# Shaping a nanobody against a DUF1980 protein

The target is a DUF1980 domain-containing protein from Anaeromicropila herbilytica. Its binding site spans helices, strands and loops, mixing hydrophobic side chains with acidic ones.

Target sequence: MDSATAESNSVEEEEQSTEEQSALEGLDKNKKTIKVSDDNFYEWLDELYSNTSKYEGYQIQMKGFVYKDSTVMKKNEFALARMLMSCCVADLVPCGPLCTYDKAIDLKKDHWIIITGILHKGEYEGEVEPQIEIKSIKNAMKPKDEYIYPSGY

Starting nanobody: QVQLVESGGGLVQAGGSLRLSCAASGRIFIPPAMGWFRQAPGKEREIVGAINGLSDSTYYADSVRGRVTISRDYAQNTVYLQMNSLKPEDTAVYYCAADRKSLSRIPVRESEYHYWGQGTQVTVSS

Predicted starting complex, target first:
Amino acid sequence: MDSATAESNSVEEEEQSTEEQSALEGLDKNKKTIKVSDDNFYEWLDELYSNTSKYEGYQIQMKGFVYKDSTVMKKNEFALARMLMSCCVADLVPCGPLCTYDKAIDLKKDHWIIITGILHKGEYEGEVEPQIEIKSIKNAMKPKDEYIYPSGY
Amino acid sequence: QVQLVESGGGLVQAGGSLRLSCAASGRIFIPPAMGWFRQAPGKEREIVGAINGLSDSTYYADSVRGRVTISRDYAQNTVYLQMNSLKPEDTAVYYCAADRKSLSRIPVRESEYHYWGQGTQVTVSS
Repeated sequence: MDSATAESNSVEEEEQSTEEQSALEGLDKNKKTIKVSDDNFYEWLDELYSNTSKYEGYQIQMKGFVYKDSTVMKKNEFALARMLMSCCVADLVPCGPLCTYDKAIDLKKDHWIIITGILHKGEYEGEVEPQIEIKSIKNAMKPKDEYIYPSGY
Repeated sequence: QVQLVESGGGLVQAGGSLRLSCAASGRIFIPPAMGWFRQAPGKEREIVGAINGLSDSTYYADSVRGRVTISRDYAQNTVYLQMNSLKPEDTAVYYCAADRKSLSRIPVRESEYHYWGQGTQVTVSS
């Protein structure tokens, strides 16, 4: 059910919620799996950060590039990222969930991969965030539309 | 280790302008929604305005509409509050706040913000 554009704490936004609304594309509640496409990477990011506990233990498949920043990541960590394209190209920034992987140090920065992993409710400085425990990685080709875009662009 | 550091506060004459900055640092893989709040002496803390995490969509409280502008530097994780035509009633401690979970919304309630700066004093003299 699209019950609404109930106004809560934000300027008008269209959002599906509740049990009656259809799930985001790629969700299988029975198998507890999520397959993220090139077209809904941003929407899944939003959902995973907004409702982290809902997806504890789900298997997720995503495509993105390897983002590393040793100032804030351990050697067994990387982010599976895409670049956010805002209204100004000069403001491209990497966005994506943190991943843990024993062989992360062997991954090359900026390489495109498809990961399969298990979602966990992680914690950073007392705040919940989604984290993915990597189970397998495949090399991938950069998608035709490599950027993520804010809703309404 | 997510930290918000406000700067740019101070004393300004009525009718003047002031630009506040809020730099966010730490592990930020998703640009957060950012808000500016203020608390005048004897008053409850109130929203001044906010900006969406992934776009330049903004919200401004009625009390400041037309006099303030929020802008953002995504690469530096910095948000600015430009205040013009300042009045003595704008005197307050101004707080920057961030919410890492709001990608498609502009949070307007104080309770939706998880990270807060320590505040910067703005004093508008007559």

All structures and binding outcomes here are computational predictions, and none was measured in a laboratory. Numbering runs sequentially along each chain, not by an antibody scheme. Every substitution is in the nanobody, whose binding loops are CDR1, CDR2 and CDR3. Each round starts from the best design so far, the current lead, and is compared with it.

## Round 1

Phe29 in CDR1 rests against target Met73 and Leu98. What does Phe29→Leu do?

Result: The modelled interface improves, and this becomes the current lead. Leu29 contacts target Tyr67, Ala79 and Leu98 and forms a backbone hydrogen bond with Gly96. The smaller hydrophobic side chain probably seats more easily against these strands.

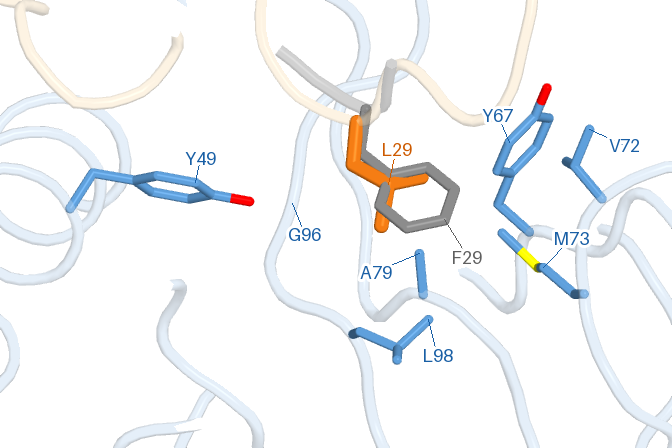
Phe29→Leu, with the old side chain gray, the new one orange, and target residues including Tyr67, Gly96 and Leu98 blue. These views use one predicted model apiece and draw its polar contacts as dashes; the text counts only contacts that most of the models share.

## Round 2

Arg27 in CDR1 lies against target Val72, Met73, Leu98 and Tyr124 and forms a salt bridge with Glu129. How does Arg27→Lys fare?

Result: The modelled interface deteriorates sharply. Lysine keeps only the Val72 and Tyr124 contacts. Positive charge alone seems insufficient without arginine's reach and flat guanidinium group.

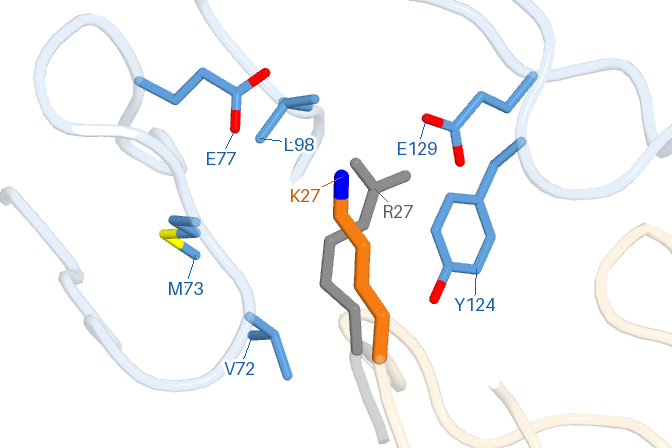
Arg27→Lys beside target Val72, Tyr124 and Glu129.

## Round 3

Ser55 in CDR2 touches target Ser151. What follows from Ser55→Ile?

Result: The modelled interface deteriorates greatly, and no reliable binding pose emerges. A branched hydrophobic group may suit this polar contact poorly.

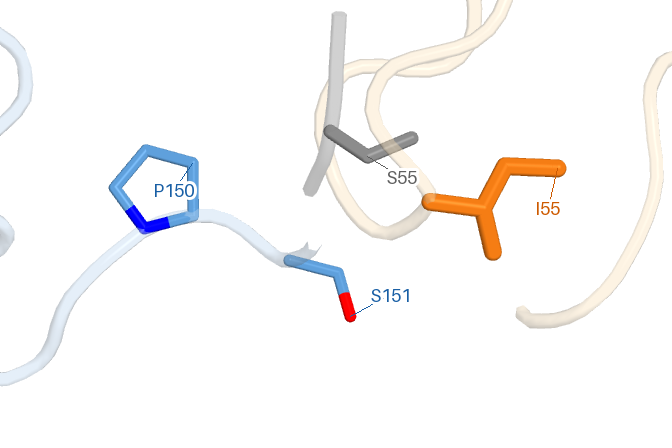
Ser55→Ile overlaid near target Pro150 and Ser151.

## Round 4

In CDR1, Gly26 grazes target Val72, Leu29 meets Tyr67, Ala79, Gly96 and Leu98, and Pro31 touches Leu84 and Cys95. What happens with Gly26→Met, Leu29→Met and Pro31→Ser together?

Result: The modelled interface deteriorates severely, leaving the nanobody's placement uncertain. Replacing both glycine and proline could reshape the loop, but no single substitution can be blamed.

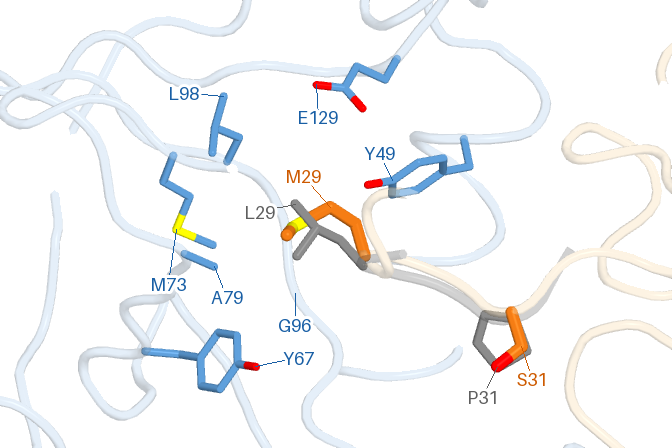
Leu29→Met and Pro31→Ser with target Tyr67, Gly96 and Leu98.

## Round 5

Ile30 in CDR1 sits on target Leu45 and Tyr49, Pro31 on Leu84 and Cys95, and Ser55 on Ser151. How do Ile30→Trp, Pro31→Val and Ser55→Gln play out?

Result: There is a large deterioration in the modelled interface. Trp30 adds target Asp46 and Gln55 keeps Ser151, while Val31 hardly reaches proline's former partners. Crowding at 30 or looser packing at 31 could contribute.

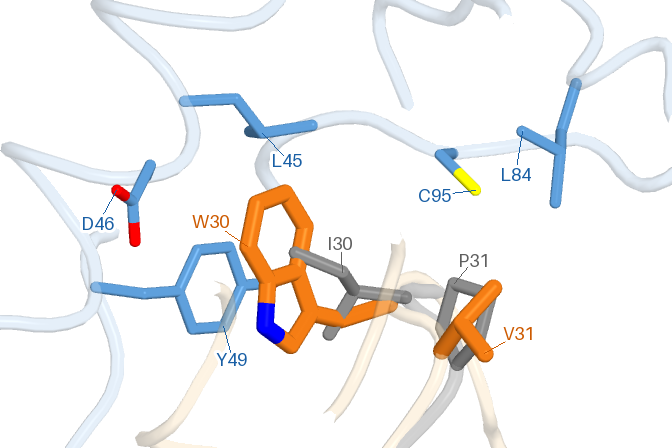
Ile30→Trp and Pro31→Val near target Leu45, Tyr49, Leu84 and Cys95.

## Round 6

Ile28 brushes target Pro94, Leu29 occupies the Tyr67 and Leu98 patch, and Leu54 in CDR2 leans on Tyr42, with backbone hydrogen bonds to Tyr42 and Ser151. What comes of Ile28→Asn, Leu29→Lys and Leu54→Pro?

Result: The modelled interface deteriorates greatly, with no dependable pose. Lysine may put charge into a hydrophobic patch, and proline restricts the backbone, but the substitutions' effects cannot be separated.

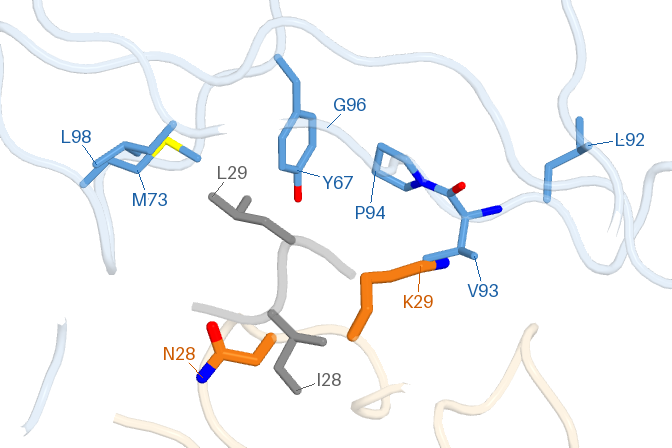
Leu29→Lys and Ile28→Asn overlaid near target Tyr67, Pro94 and Leu98.

## Round 7

Arg27 pairs with target Glu129 amid Val72, Met73, Leu98 and Tyr124. What is the effect of Arg27→Trp?

Result: The modelled interface deteriorates steeply, and the nanobody cannot be placed with confidence. A likely reason is that tryptophan cannot form the salt bridge.

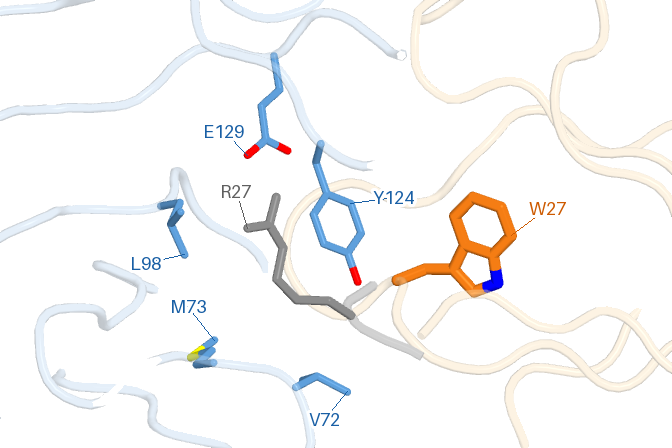
Arg27→Trp overlaid near target Met73, Tyr124 and Glu129.

## Round 8

Ser102 in CDR3 has no consistent contact with the target. What does Ser102→Gly bring?

Result: The modelled interface improves, so Gly102 joins the current lead. Glycine has no consistent contact either, but nanobody Arg100 and Lys101 now reach target Tyr49 and nanobody Tyr74 reaches target Val93, while some other contacts disappear. Extra backbone freedom may let CDR3 settle differently.

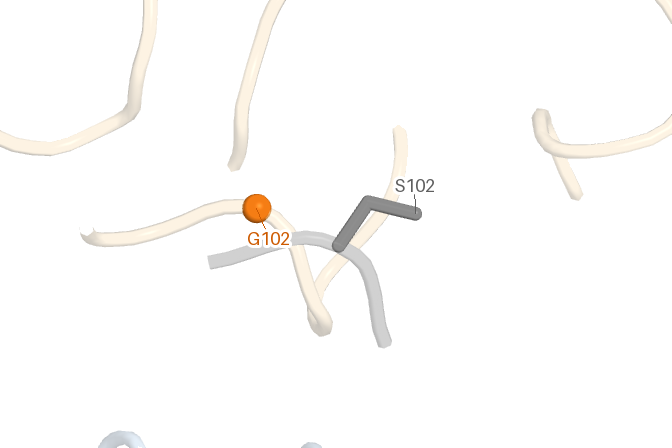
Ser102→Gly, with no target residue near enough to draw.

## Round 9

Ile30 rests on the target's helical Leu45 and Tyr49. How does Ile30→Trp do alone?

Result: The modelled interface deteriorates sharply, although tryptophan adds target Tyr42 and Asp46. Nanobody Arg100 and Lys101 lose Tyr49, suggesting that the bulky ring disturbs the fit around this helix. Touching more residues need not mean fitting better.

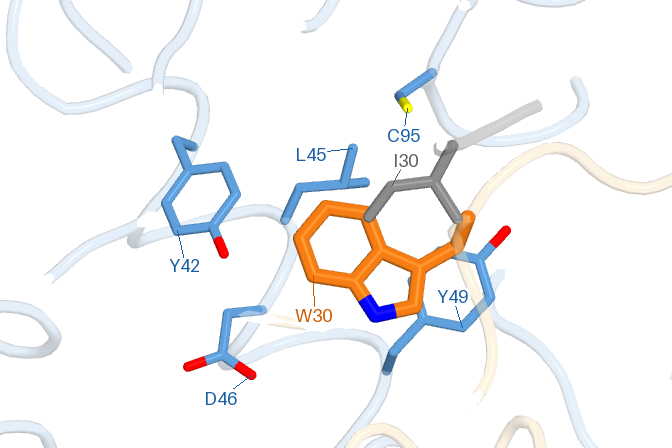
Ile30→Trp beside target Tyr42, Leu45, Asp46 and Tyr49.

## Round 10

Leu103 in CDR3 lies against target Asp46. Where does Leu103→His take the design?

Result: The modelled interface deteriorates. Histidine only skims target Asp46 and Ser50, and nanobody Ser104 loses its hydrogen bond to Asp46. Leucine's shape probably suits this helix better.

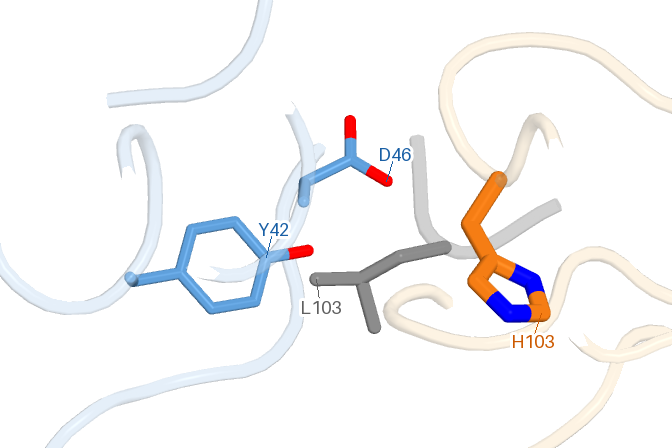
Leu103→His near target Tyr42 and Asp46.

## Round 11

Ile28 grazes target Pro94, Leu29 contacts Tyr67, Met73, Ala79, Gly96 and Leu98, and Leu54 touches Tyr42 and Pro150. What do Ile28→Leu, Leu29→Tyr and Leu54→Phe do together?

Result: The modelled interface deteriorates greatly. Leu28 finds no lasting partner, Tyr29 gains target Val72 but loses Ala79 and Leu98, and Phe54 trades Pro150 for a backbone hydrogen bond with Ser151. Tyrosine may be too large for leucine's seat, though this round does not isolate it.

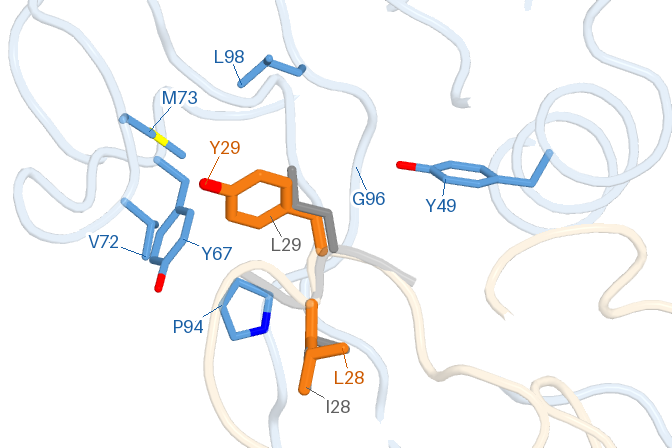
Leu29→Tyr and Ile28→Leu with target Tyr67, Met73 and Pro94.

## Round 12

Leu29 nestles among target Tyr67, Met73, Ala79 and Leu98, its backbone bonded to Gly96. With Gly102 present, how does the reversal Leu29→Phe fare?

Result: The modelled interface deteriorates by a wide margin. Phenylalanine keeps the backbone bond but exchanges target Tyr67 and Ala79 for Val72, and nanobody Arg27 loses Leu98. This supports the idea that aromatic rings fit this spot less well.

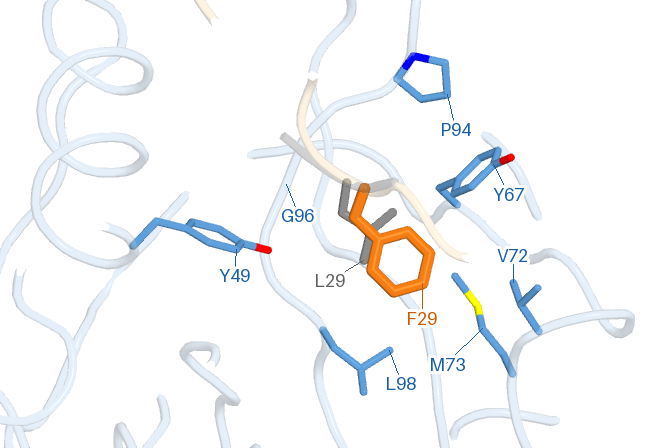
Leu29→Phe beside target Tyr67, Val72, Met73 and Leu98.

## Round 13

Asn52 in CDR2 has no stable target contact, and Leu54 touches target Tyr42 and Pro150. Arg100 in CDR3 rests on target Tyr49 and forms salt bridges with Glu127 and Glu129. What follows from Asn52→Pro, Leu54→Phe and Arg100→Tyr?

Result: The modelled interface improves, and all three substitutions enter the current lead. Phe54 spreads across target Tyr42, Leu84, Met85, Ser86, Pro150 and Tyr153. Pro52 makes no lasting contact and Tyr100 only grazes Tyr49 and Glu127, while nanobody Lys101 takes over the Glu127 salt bridge. Phe54 packs more broadly than in round 11, perhaps because Pro52 shapes the loop, but the credit belongs to the combination.

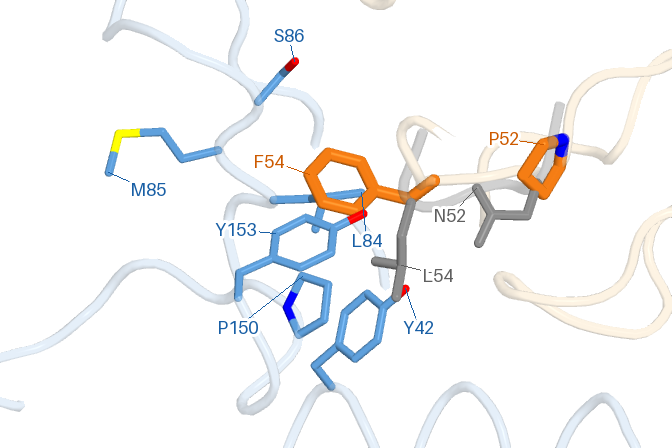
Leu54→Phe and Asn52→Pro with target Tyr42, Leu84, Pro150 and Tyr153.

## Round 14

Arg27 still contacts target Val72, Met73, Leu98, Tyr124 and Glu129. What does Arg27→Trp do in this setting?

Result: The modelled interface deteriorates severely. Tryptophan retains the packing partners and adds a backbone hydrogen bond to Tyr124, but the Glu129 salt bridge disappears, as does that between nanobody Lys101 and target Glu127. Packing apparently cannot replace charge pairing here.

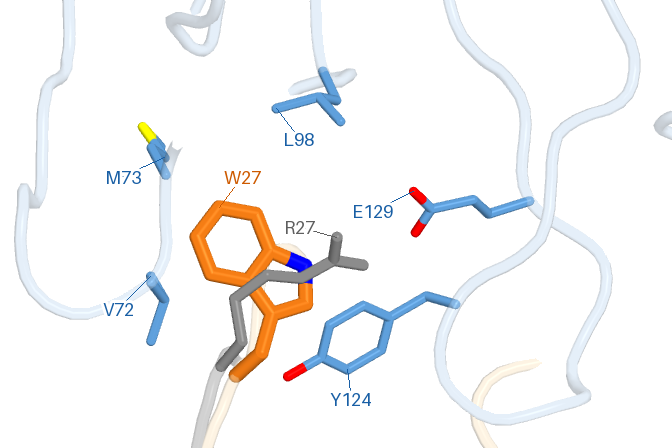
Arg27→Trp overlaid among target Val72, Leu98, Tyr124 and Glu129.

## Round 15

Tyr100 brushes target Tyr49 and Glu127, and Gly102 skims Asp46, Tyr49 and Ser50. Leu103 lies on target Tyr42, Leu45 and Asp46, its backbone bonded to Asp46. How do Tyr100→His, Gly102→Arg and Leu103→Ile turn out?

Result: The modelled interface deteriorates. His100 forms hydrogen bonds with target Glu127, but nanobody Lys101 loses its salt bridge there. Arg102 scarcely meets Ser50, and Ile103 keeps only its packing against Asp46. Reduced helix contact may outweigh the new bonds, though the individual effects are unresolved.

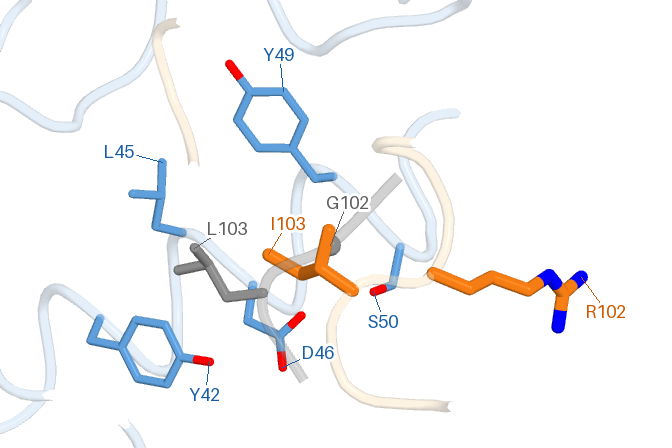
Leu103→Ile and Gly102→Arg near target Tyr42, Leu45, Asp46 and Ser50.

## Round 16

Phe54 sits among target Tyr42, Leu84, Met85, Ser86, Pro150 and Tyr153. What comes of Phe54→Trp?

Result: The modelled interface is essentially unchanged, and the current lead keeps Phe54. Tryptophan retains most partners, swaps target Ser86 for Cys87 and forms a hydrogen bond with the Met85 backbone. This pocket seems to accept either ring.

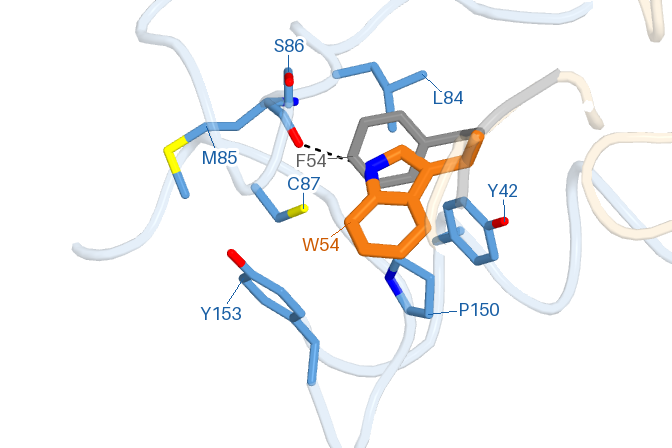
Phe54→Trp overlaid among target Tyr42, Met85, Cys87 and Tyr153.

## The final design

The best design comes from round 13 and carries Phe29→Leu, Asn52→Pro, Leu54→Phe, Arg100→Tyr and Ser102→Gly. Its interface is confidently predicted and greatly improved over the starting model, although real binding is untested.

Final sequence: QVQLVESGGGLVQAGGSLRLSCAASGRILIPPAMGWFRQAPGKEREIVGAIPGFSDSTYYADSVRGRVTISRDYAQNTVYLQMNSLKPEDTAVYYCAADYKGLSRIPVRESEYHYWGQGTQVTVSS

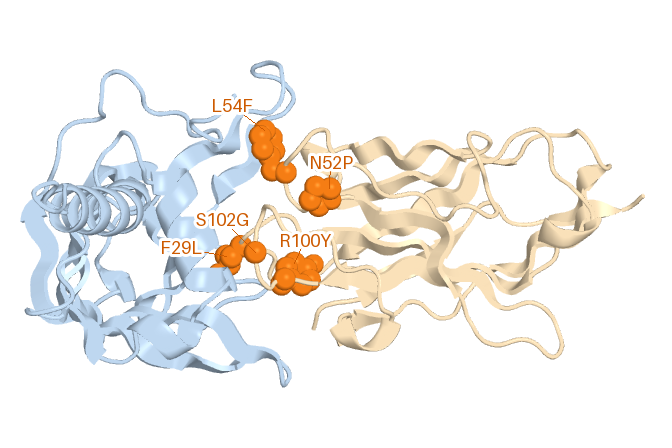
The final complex, with the target pale blue, the nanobody pale orange and side chains that differ from the start as orange spheres.

## What this target wants from a binder

In CDR1, the predictions favor arginine at 27, combining hydrophobic packing with a salt bridge to target Glu129. They prefer modest aliphatic side chains nearby: leucine at 29 against target Tyr67 and Leu98, and isoleucine at 30 against Leu45 and Tyr49.

In CDR2, they favor phenylalanine or tryptophan at 54, at least alongside Pro52 and Tyr100, to fill the pocket around target Tyr42, Leu84 and Tyr153. In CDR3, they favor flexible glycine at 102 and leucine at 103 against the target helix, with Lys101 pairing with target Glu127 and nanobody Ser104 bonding to target Asp46. Framework residues Gln1 and Val2 also meet target Glu125, and Tyr74 meets Asp91, though no round varies them.

The predictions argue against lysine or tryptophan at 27, aromatic rings at 29, tryptophan at 30, isoleucine at 55 and histidine at 103. Among the positions tried, they accommodate extra bulk in the pocket at 54 far better than in CDR1.